User: The target is a Planctomycete-type cytochrome C domain-containing protein from unclassified Ignavibacteria: MKKIFPLLLLLFYAGCDDTTTNIDDEIIPDSNVSYSKHIQPVFDAKCVNCHGAGTTEAGLDLTTWAGTTADPSIVSRGEPDNSKLVWTTEYPSRAGFPQMPPTDSPYLPFTTNQLKGLKTWIAEGAINN

The starting design is an 89-residue minibinder: DWIFFKLIIKLIKLMKEFKKYLKAFKTLNKKIKNLKKKIKKAKKKKKKKKIKKEIIEIIMYKIYRKKIKKKLIKLLKKIIKIIKKILKA

Predicted structure:
């Protein structure tokens, strides 16, 4: 019976996680998109588990503006349609580019509003705002 | 009981990962349900462009849901295997 008690604790622990972050319900405006208010929170919810916090897949750190904009091929300022970050987060991703977030990960694709917001922020200069 | 504690730690890690996928699965079900409602409303208003966009979105979410379900099943099998090892010890 000693070994059943830890299993019961795990069942209770697994059942108690009820917190939901509703980043997909936040509206990104059509202009003057803020990196800190509108873009970084989406990356925090969907990207940084693999692209930051001690894990920088493909050498990409999405935990900061500096990391996000370090490689001009990933974020090409003023050119959302020439930015790999846009190509990989569109659904489906552009041919030859992996879908991000990966389809077998627990992180969901960008909403239409989030993708538009990302493109708009890049079109406005990908500024640290 | 070093082996027992290693199995418990592994079980905790698997349960945490399972929770992440389960949350995503539940969110996808909600998004698909809401899109079905939007498609029904758009059909009544005969908005062809809106219907096409919403069908593409529902297909996208169904693809994510299918792969996440496969991952949930794989995680569940690993969890059951670890529980069996704990109960044998």
């Amino acid at each position: 019976m000693k070994k059943i008690f830890p299993l019961l604790l795990l069942l209770f622990y697994a059942g108690c996680d009820d917190t939901t972050t509703n980043i997909d319900d936040e509206i990104i405006p059509d202009s003057n998109v803020s990196y800190s208010k509108h873009i970084q929170p989406v990356f925090d919810a969907k990207c940084v588990n693999c692209h930051g916090a001690g894990t920088t897949e493909a050498g990409l750190d999405l935990t900061t503006w500096a990391g996000t904009t370090a490689d001009p091929s990933i974020v090409s300022r003023g050119e959302p349609d020439n930015s790999k970050l846009v190509w990989t987060t569109e659904y489906p991703s552009r041919a030859g580019f992996p879908q991000m977030p990966p389809t077998d990960s627990p992180y969901l694709p960008f909403t239409t509003n989030q993708l538009k917001g990302l493109k708009t922020w890049i079109a406005e200069g990908a500024i640290n705002n | 009981d070093w082996i027992f504690f290693k199995l418990i730690i592994k079980l905790i890690k698997l349960m945490k990962e399972f929770k992440k996928y389960l949350k995503a699965f539940k969110t996808l079900n909600k998004k698909i349900k809401n899109l079905k409602k939007k498609i029904k409303k758009a059909k009544k208003k005969k908005k062809k462009k809106k219907i096409k966009k919403e069908i593409i979105e529902i297909i996208m979410y169904k693809i994510y849901r299918k792969k996440i379900k496969k991952k949930l099943i794989k995680l569940l099998k690993k969890i059951i295997k670890i529980i069996k090892k704990i109960l044998k010890a």

Where does it sit?

Model: Its two helices lie against a proline-rich target loop, P101 to P109, with nearby Y91 and T112. It also reaches the target's acidic D17 to D24 stretch and N-terminal helix. All structures and effects on binding here are computed judgments of a predicted interface, not measurements.

User: What do binder edits E57L, Y64S and I68Y do?

Model: In helix 2, E57 hydrogen-bonds to target T112, and I68 grazes the loop. Y64 bonds to the target's P101 backbone and lies against T103, L108 and P109. The modelled interface deteriorates. L57 meets target Y91 and P109, while S64 and Y68 bond to the loop backbone, perhaps too little to replace the ring at 64.

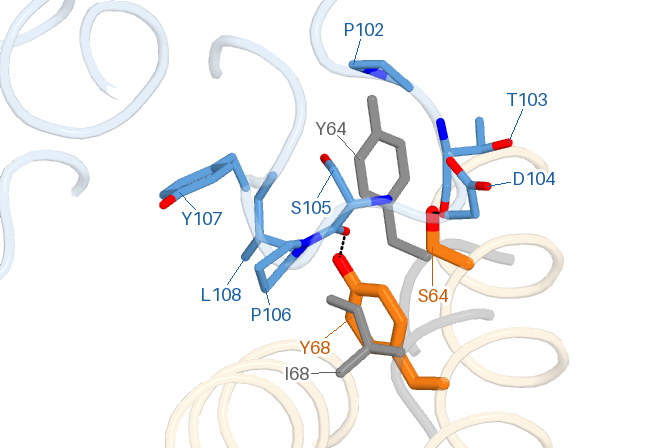
Y64S and I68Y beside target P102 to L108, with old side chains gray, new ones orange and target residues blue. Only one of the repeated predictions is pictured each time, with dashes for its possible hydrogen bonds; the text goes by what most predictions agree on, which may be fewer bonds.

User: What about F4M, Y64F and I86Y?

Model: F4 in helix 1 rests on target K3, Y64 bonds to target P101, and I86 in helix 2 brushes target L7. The predicted effect is negative. Y86 bonds to the K3 backbone, but M4 hardly reaches that residue. F64 still packs against the loop without the P101 bond, suggesting that the hydroxyl matters.

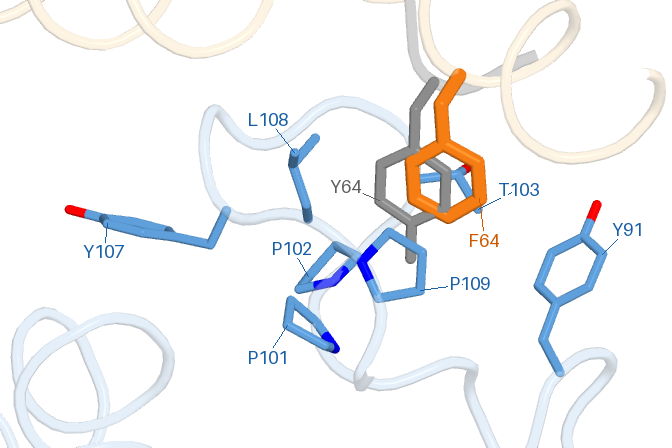
Y64F beside target Y91, P101, T103 and P109.

User: And F4K, I63L and Y64H?

Model: F4 touches target K3, I63 skims target Y91, and Y64 holds the loop. These edits are predicted to weaken binding. The binder shifts, K4 and L63 make no lasting contact, and H64 bonds to the backbone of target T103 and S105. Histidine may be too short to reach P101.

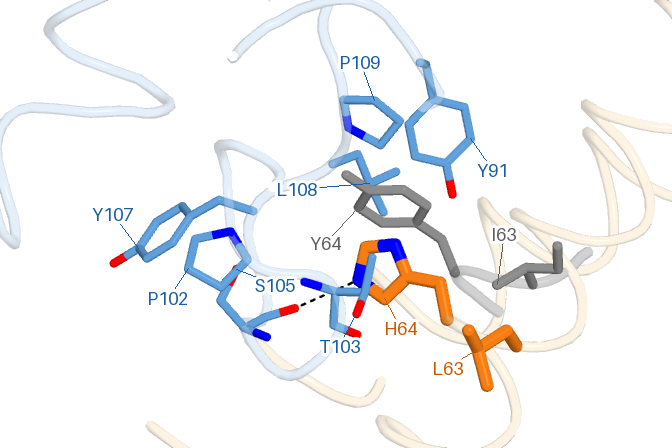
Y64H and I63L near target Y91, T103 and S105.

User: How do K31Y, I63V and A89V fare?

Model: K31 in helix 1 forms a salt bridge with target D24, I63 skims target Y91, and the terminal A89 bonds through its backbone to target K3. The modelled interface improves, making this the running best. Y31 lies against target D24 and hydrogen-bonds to both it and N22, while the valines change little. Tyrosine's mix of packing and bonding plausibly helps, though its share is not isolated.

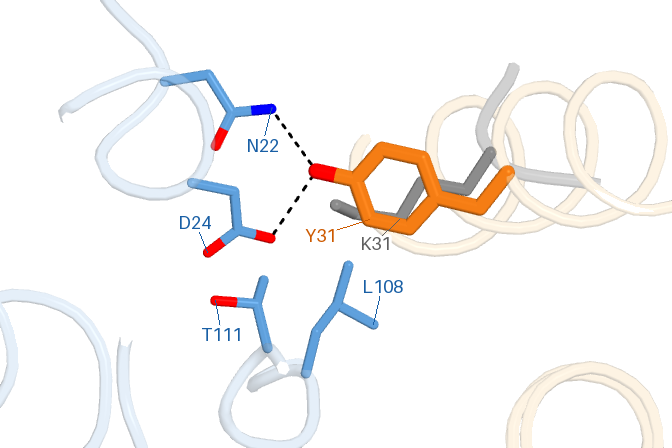
K31Y beside target N22 and D24.

User: From there, what about L11I, A24F and Y64Q?

Model: In helix 1, L11 touches target L10 and A24 touches target P106, while Y64 holds the loop from helix 2. The predicted effect is strongly negative. No reliable placement emerges, so contacts cannot explain it, though phenylalanine might crowd P106.

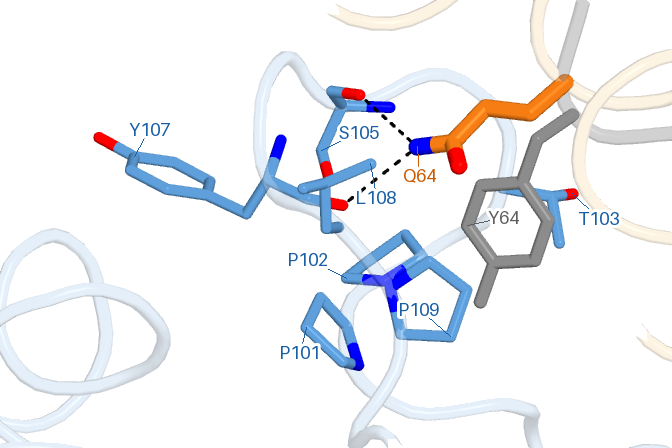
Y64Q with target P101, T103 and P109.

User: What happens with Y61L, V63I and V89S?

Model: Y61 rests on target P109, V63 grazes target Y91 and T103, and V89's backbone bonds to target K3. The modelled interface deteriorates sharply, leaving the binder's position uncertain. Since isoleucine at 63 is tolerated in the starting design, the other edits are likelier causes.

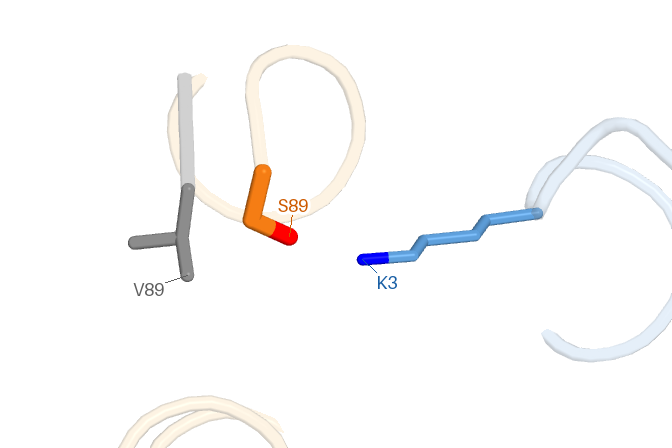
V89S with target K3.

User: And Y21F, M60P and Y61R?

Model: Y21 in helix 1 bonds to the target's D104 backbone and covers S105 and P106. M60 touches target Y91 and, like Y61, target P109. This set is predicted to weaken binding greatly. There is no dependable pose to interpret, but proline could disrupt helix 2.

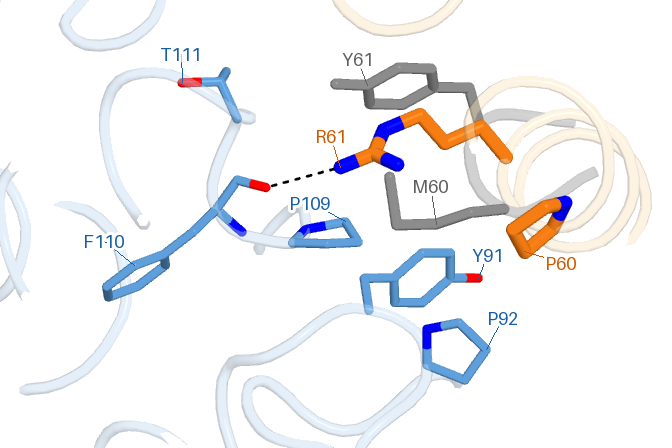
Y61R and M60P with target Y91 and P109.

User: What do T27I, I59D and K67G do?

Model: T27 in helix 1 touches target L108. In helix 2, I59 brushes target Y91, and K67 bonds to target T103 and touches D104. The edits are predicted to strengthen binding, and all three join the running best. I27 offers L108 a more hydrophobic partner, and D59 hydrogen-bonds to Y91. G67 nearly leaves the loop, while binder Y64 gains packing against target Q99 and P101. Removing lysine may let that ring settle, but any of the edits could contribute.

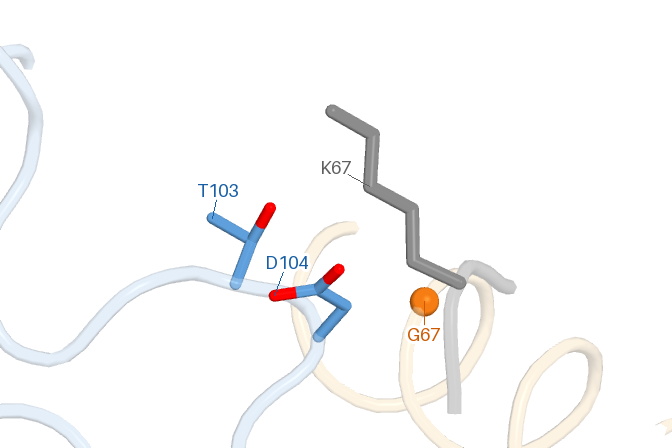
K67G beside target T103 and D104.

User: On that design, what about K53E, E57D and K71Q?

Model: Along helix 2, K53 has no stable partner, E57 now only grazes target T112, and K71 skims target D104. The predicted effect is negative. E53 touches T112, D57 bonds to it, and Q71 meets D104. However, binder I27 loses target L108 and binder Y31 loses its bond to target N22, so gains on one helix may cost the other.

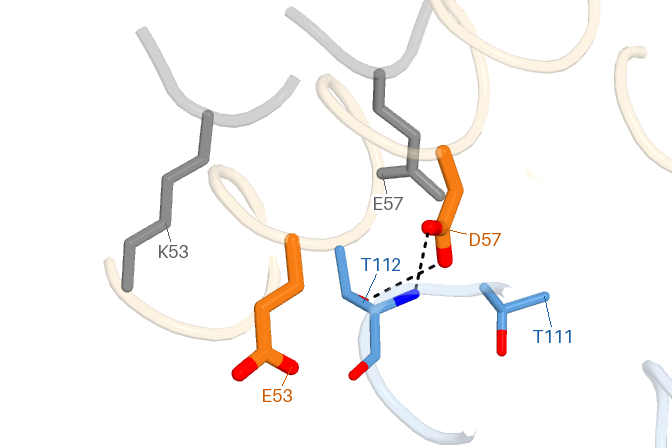
E57D and K53E beside target T111 and T112.

User: How about K19Y, Y21K and V89Y?

Model: K19 and Y21 bond to the target backbone at C16 and D104 respectively, and V89's backbone bonds to target K3. The modelled interface deteriorates badly. Neither new tyrosine keeps its predecessor's bond. K21 retains the D104 bond but packs only against target P106, so the missing ring may be part of the cost.

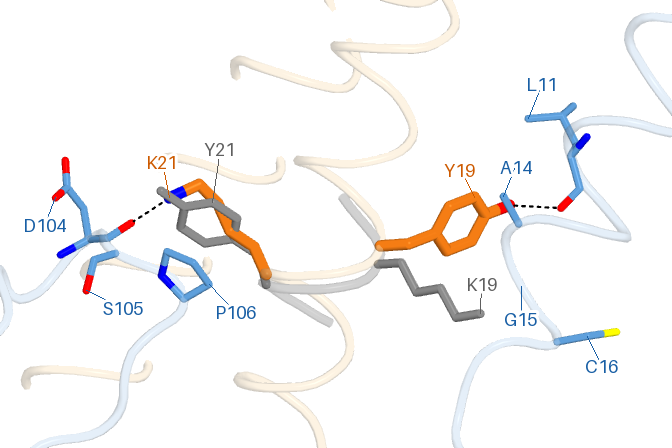
Y21K and K19Y with target C16 and D104 to P106.

User: And L11M, K23H and I68Y?

Model: Binder L11 touches target L10, K23 forms a salt bridge with target D18, and I68 grazes the loop. Binding is predicted to weaken. M11 disengages and H23 loses the bridge. Y68 bonds to the backbone of target S105 and Y107, but its bulk may pry binder A24 off target P106, a contact that disappears.

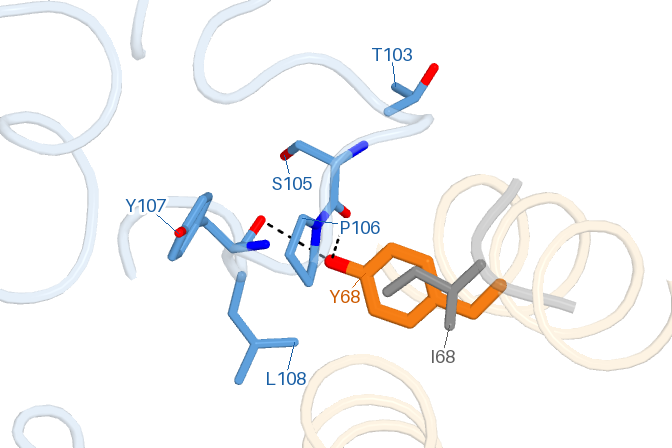
I68Y beside target S105, P106 and Y107.

User: What comes of M15W, M60I and I86M?

Model: M15 in helix 1 rests on target L10, M60 spans target Y91 and P109, and I86 brushes target K3 and L7. The modelled interface deteriorates. I60 keeps the same partners, W15 reaches target L11 and F12, and M86 meets target I4. Binder L11 and I12 both lose target L10, suggesting that tryptophan displaces a useful hydrophobic cluster.

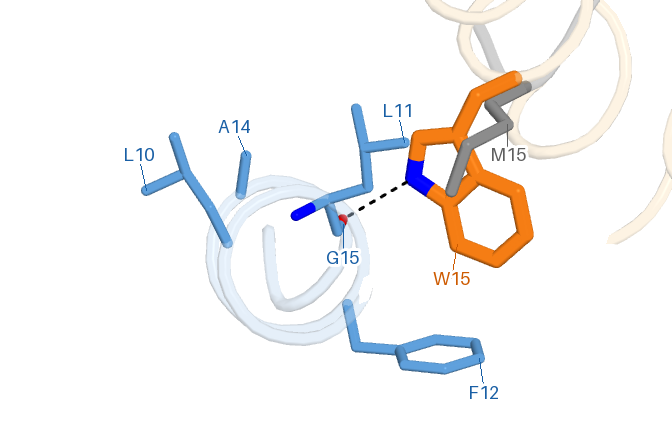
M15W beside target L10, L11 and F12.

User: What about K23R, V63K and Y64R?

Model: K23 pairs with target D18, V63 touches target T103, and Y64 nestles among target Q99, P101, P102, T103 and P109. The predicted effect is negative. R23 trades the salt bridge for bonds to target T20 and T21, K63 bonds to target Y91, and R64 bonds along the loop backbone. Arginine packs less widely, and probably suits these prolines less than a flat ring does.

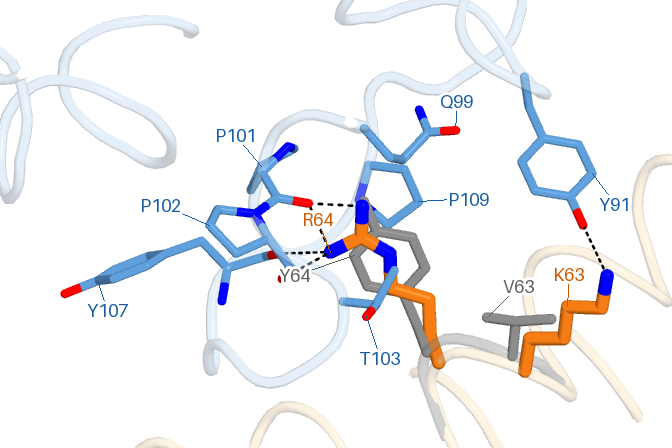
Y64R and V63K near target Y91, P101, P102 and Y107.

User: And L11I, K20W and Y21K?

Model: Binder L11 touches target L10, K20 touches target P106, and Y21 covers target D104 to P106. These edits are predicted to weaken binding severely. I11 loses contact, W20 lies against target P106 and Y107, and K21 keeps only P106. A second large loss with Y21K points toward that tyrosine.

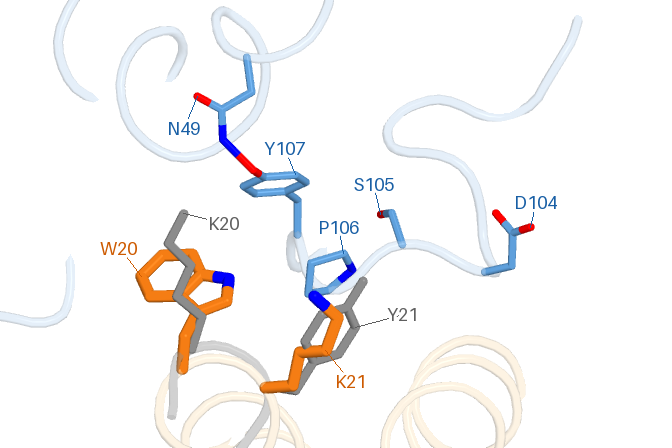
Y21K and K20W beside target D104 to Y107.

User: How do I27H, Y31F and Y64H fare?

Model: I27 touches target L108, Y31 bonds to target N22 and D24, and Y64 bonds to target P101. The predicted effect is strongly negative. H27 picks up N22, F31 packs without bonding, and H64 bonds to target S105 and Y107 instead. Binder Y21 also loses its bond to target D104, so the edits may unsettle several anchors together.

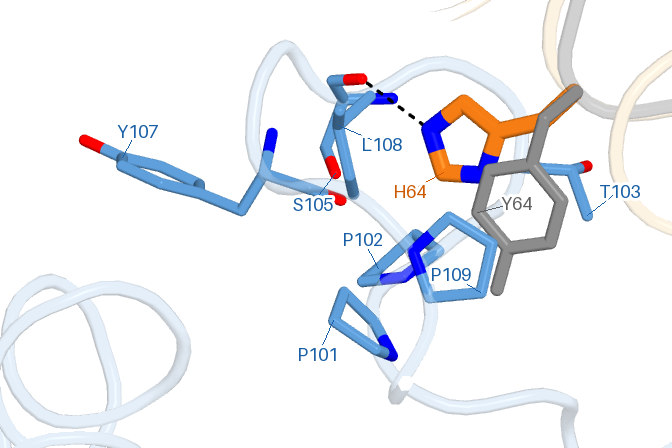
Y64H near target P101, S105 and Y107.

User: What do L11I, K23S and L87E do?

Model: Binder L11 touches target L10, K23 pairs with target D18, and L87 in helix 2 rests on target L7. Predicted binding is essentially unchanged, and the running best stays. None of the new residues holds a steady contact, which suggests that these outlying interactions are dispensable.

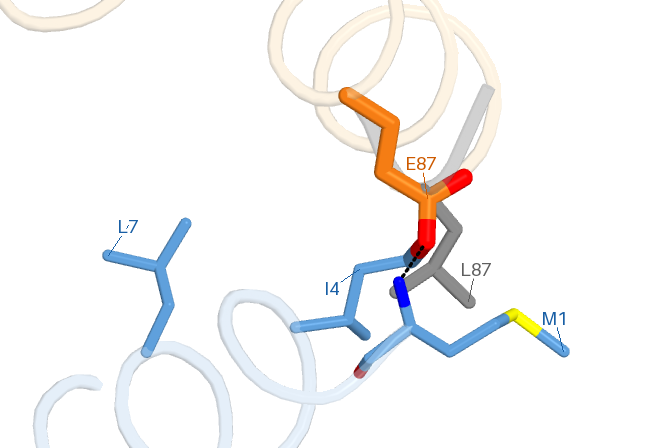
L87E near target M1, I4 and L7.

User: And A24S, E57K and Y64Q?

Model: A24 sits against target P106, E57 grazes target T112, and Y64 fills the space beside target P101. The modelled interface deteriorates. S24 bonds to the P106 backbone, K57 to T112, and Q64 to the backbone of target S105 and Y107. Extra polar bonds again seem unable to replace tyrosine's fit.

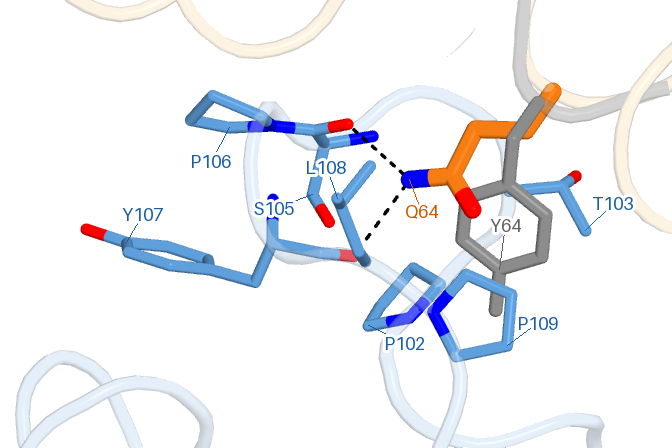
Y64Q beside target T103, S105, Y107 and P109.

User: Which design is best overall?

Model: The one carrying T27I, K31Y, I59D, I63V, K67G and A89V, whose interface is confidently modelled and far better than the start's: DWIFFKLIIKLIKLMKEFKKYLKAFKILNKYIKNLKKKIKKAKKKKKKKKIKKEIIEIDMYKVYRKGIKKKLIKLLKKIIKIIKKILKV

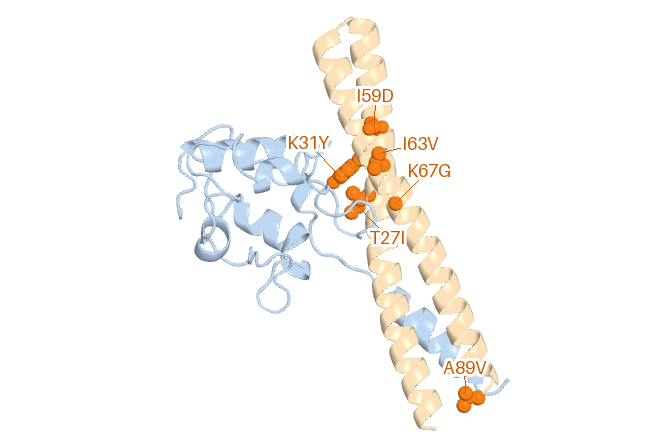
The whole final complex, with the target pale blue, the binder pale orange and side chains that differ from the start as orange spheres.

User: What does this target want from a binder?

Model: The predictions favor tyrosines at binder positions 21 and 64, each laying a ring against the proline-rich loop while bonding to its backbone. Around them, they favor a small A24 against target P106, hydrophobic I27 and L28 against target L108, and M60 and Y61 against target P109. The improved designs also have Y31 bonding to target N22 and D24, and the best adds D59 bonding to target Y91 and glycine at 67. Because the edits come in groups, each position's role is an inference.

Binder positions 11, 23 and 87 look more forgiving. The predictions argue against replacing Y21, Y61 or Y64, adding bulk at 15, 24 or 68, putting proline in helix 2, or trading close packing on the loop for extra hydrogen bonds.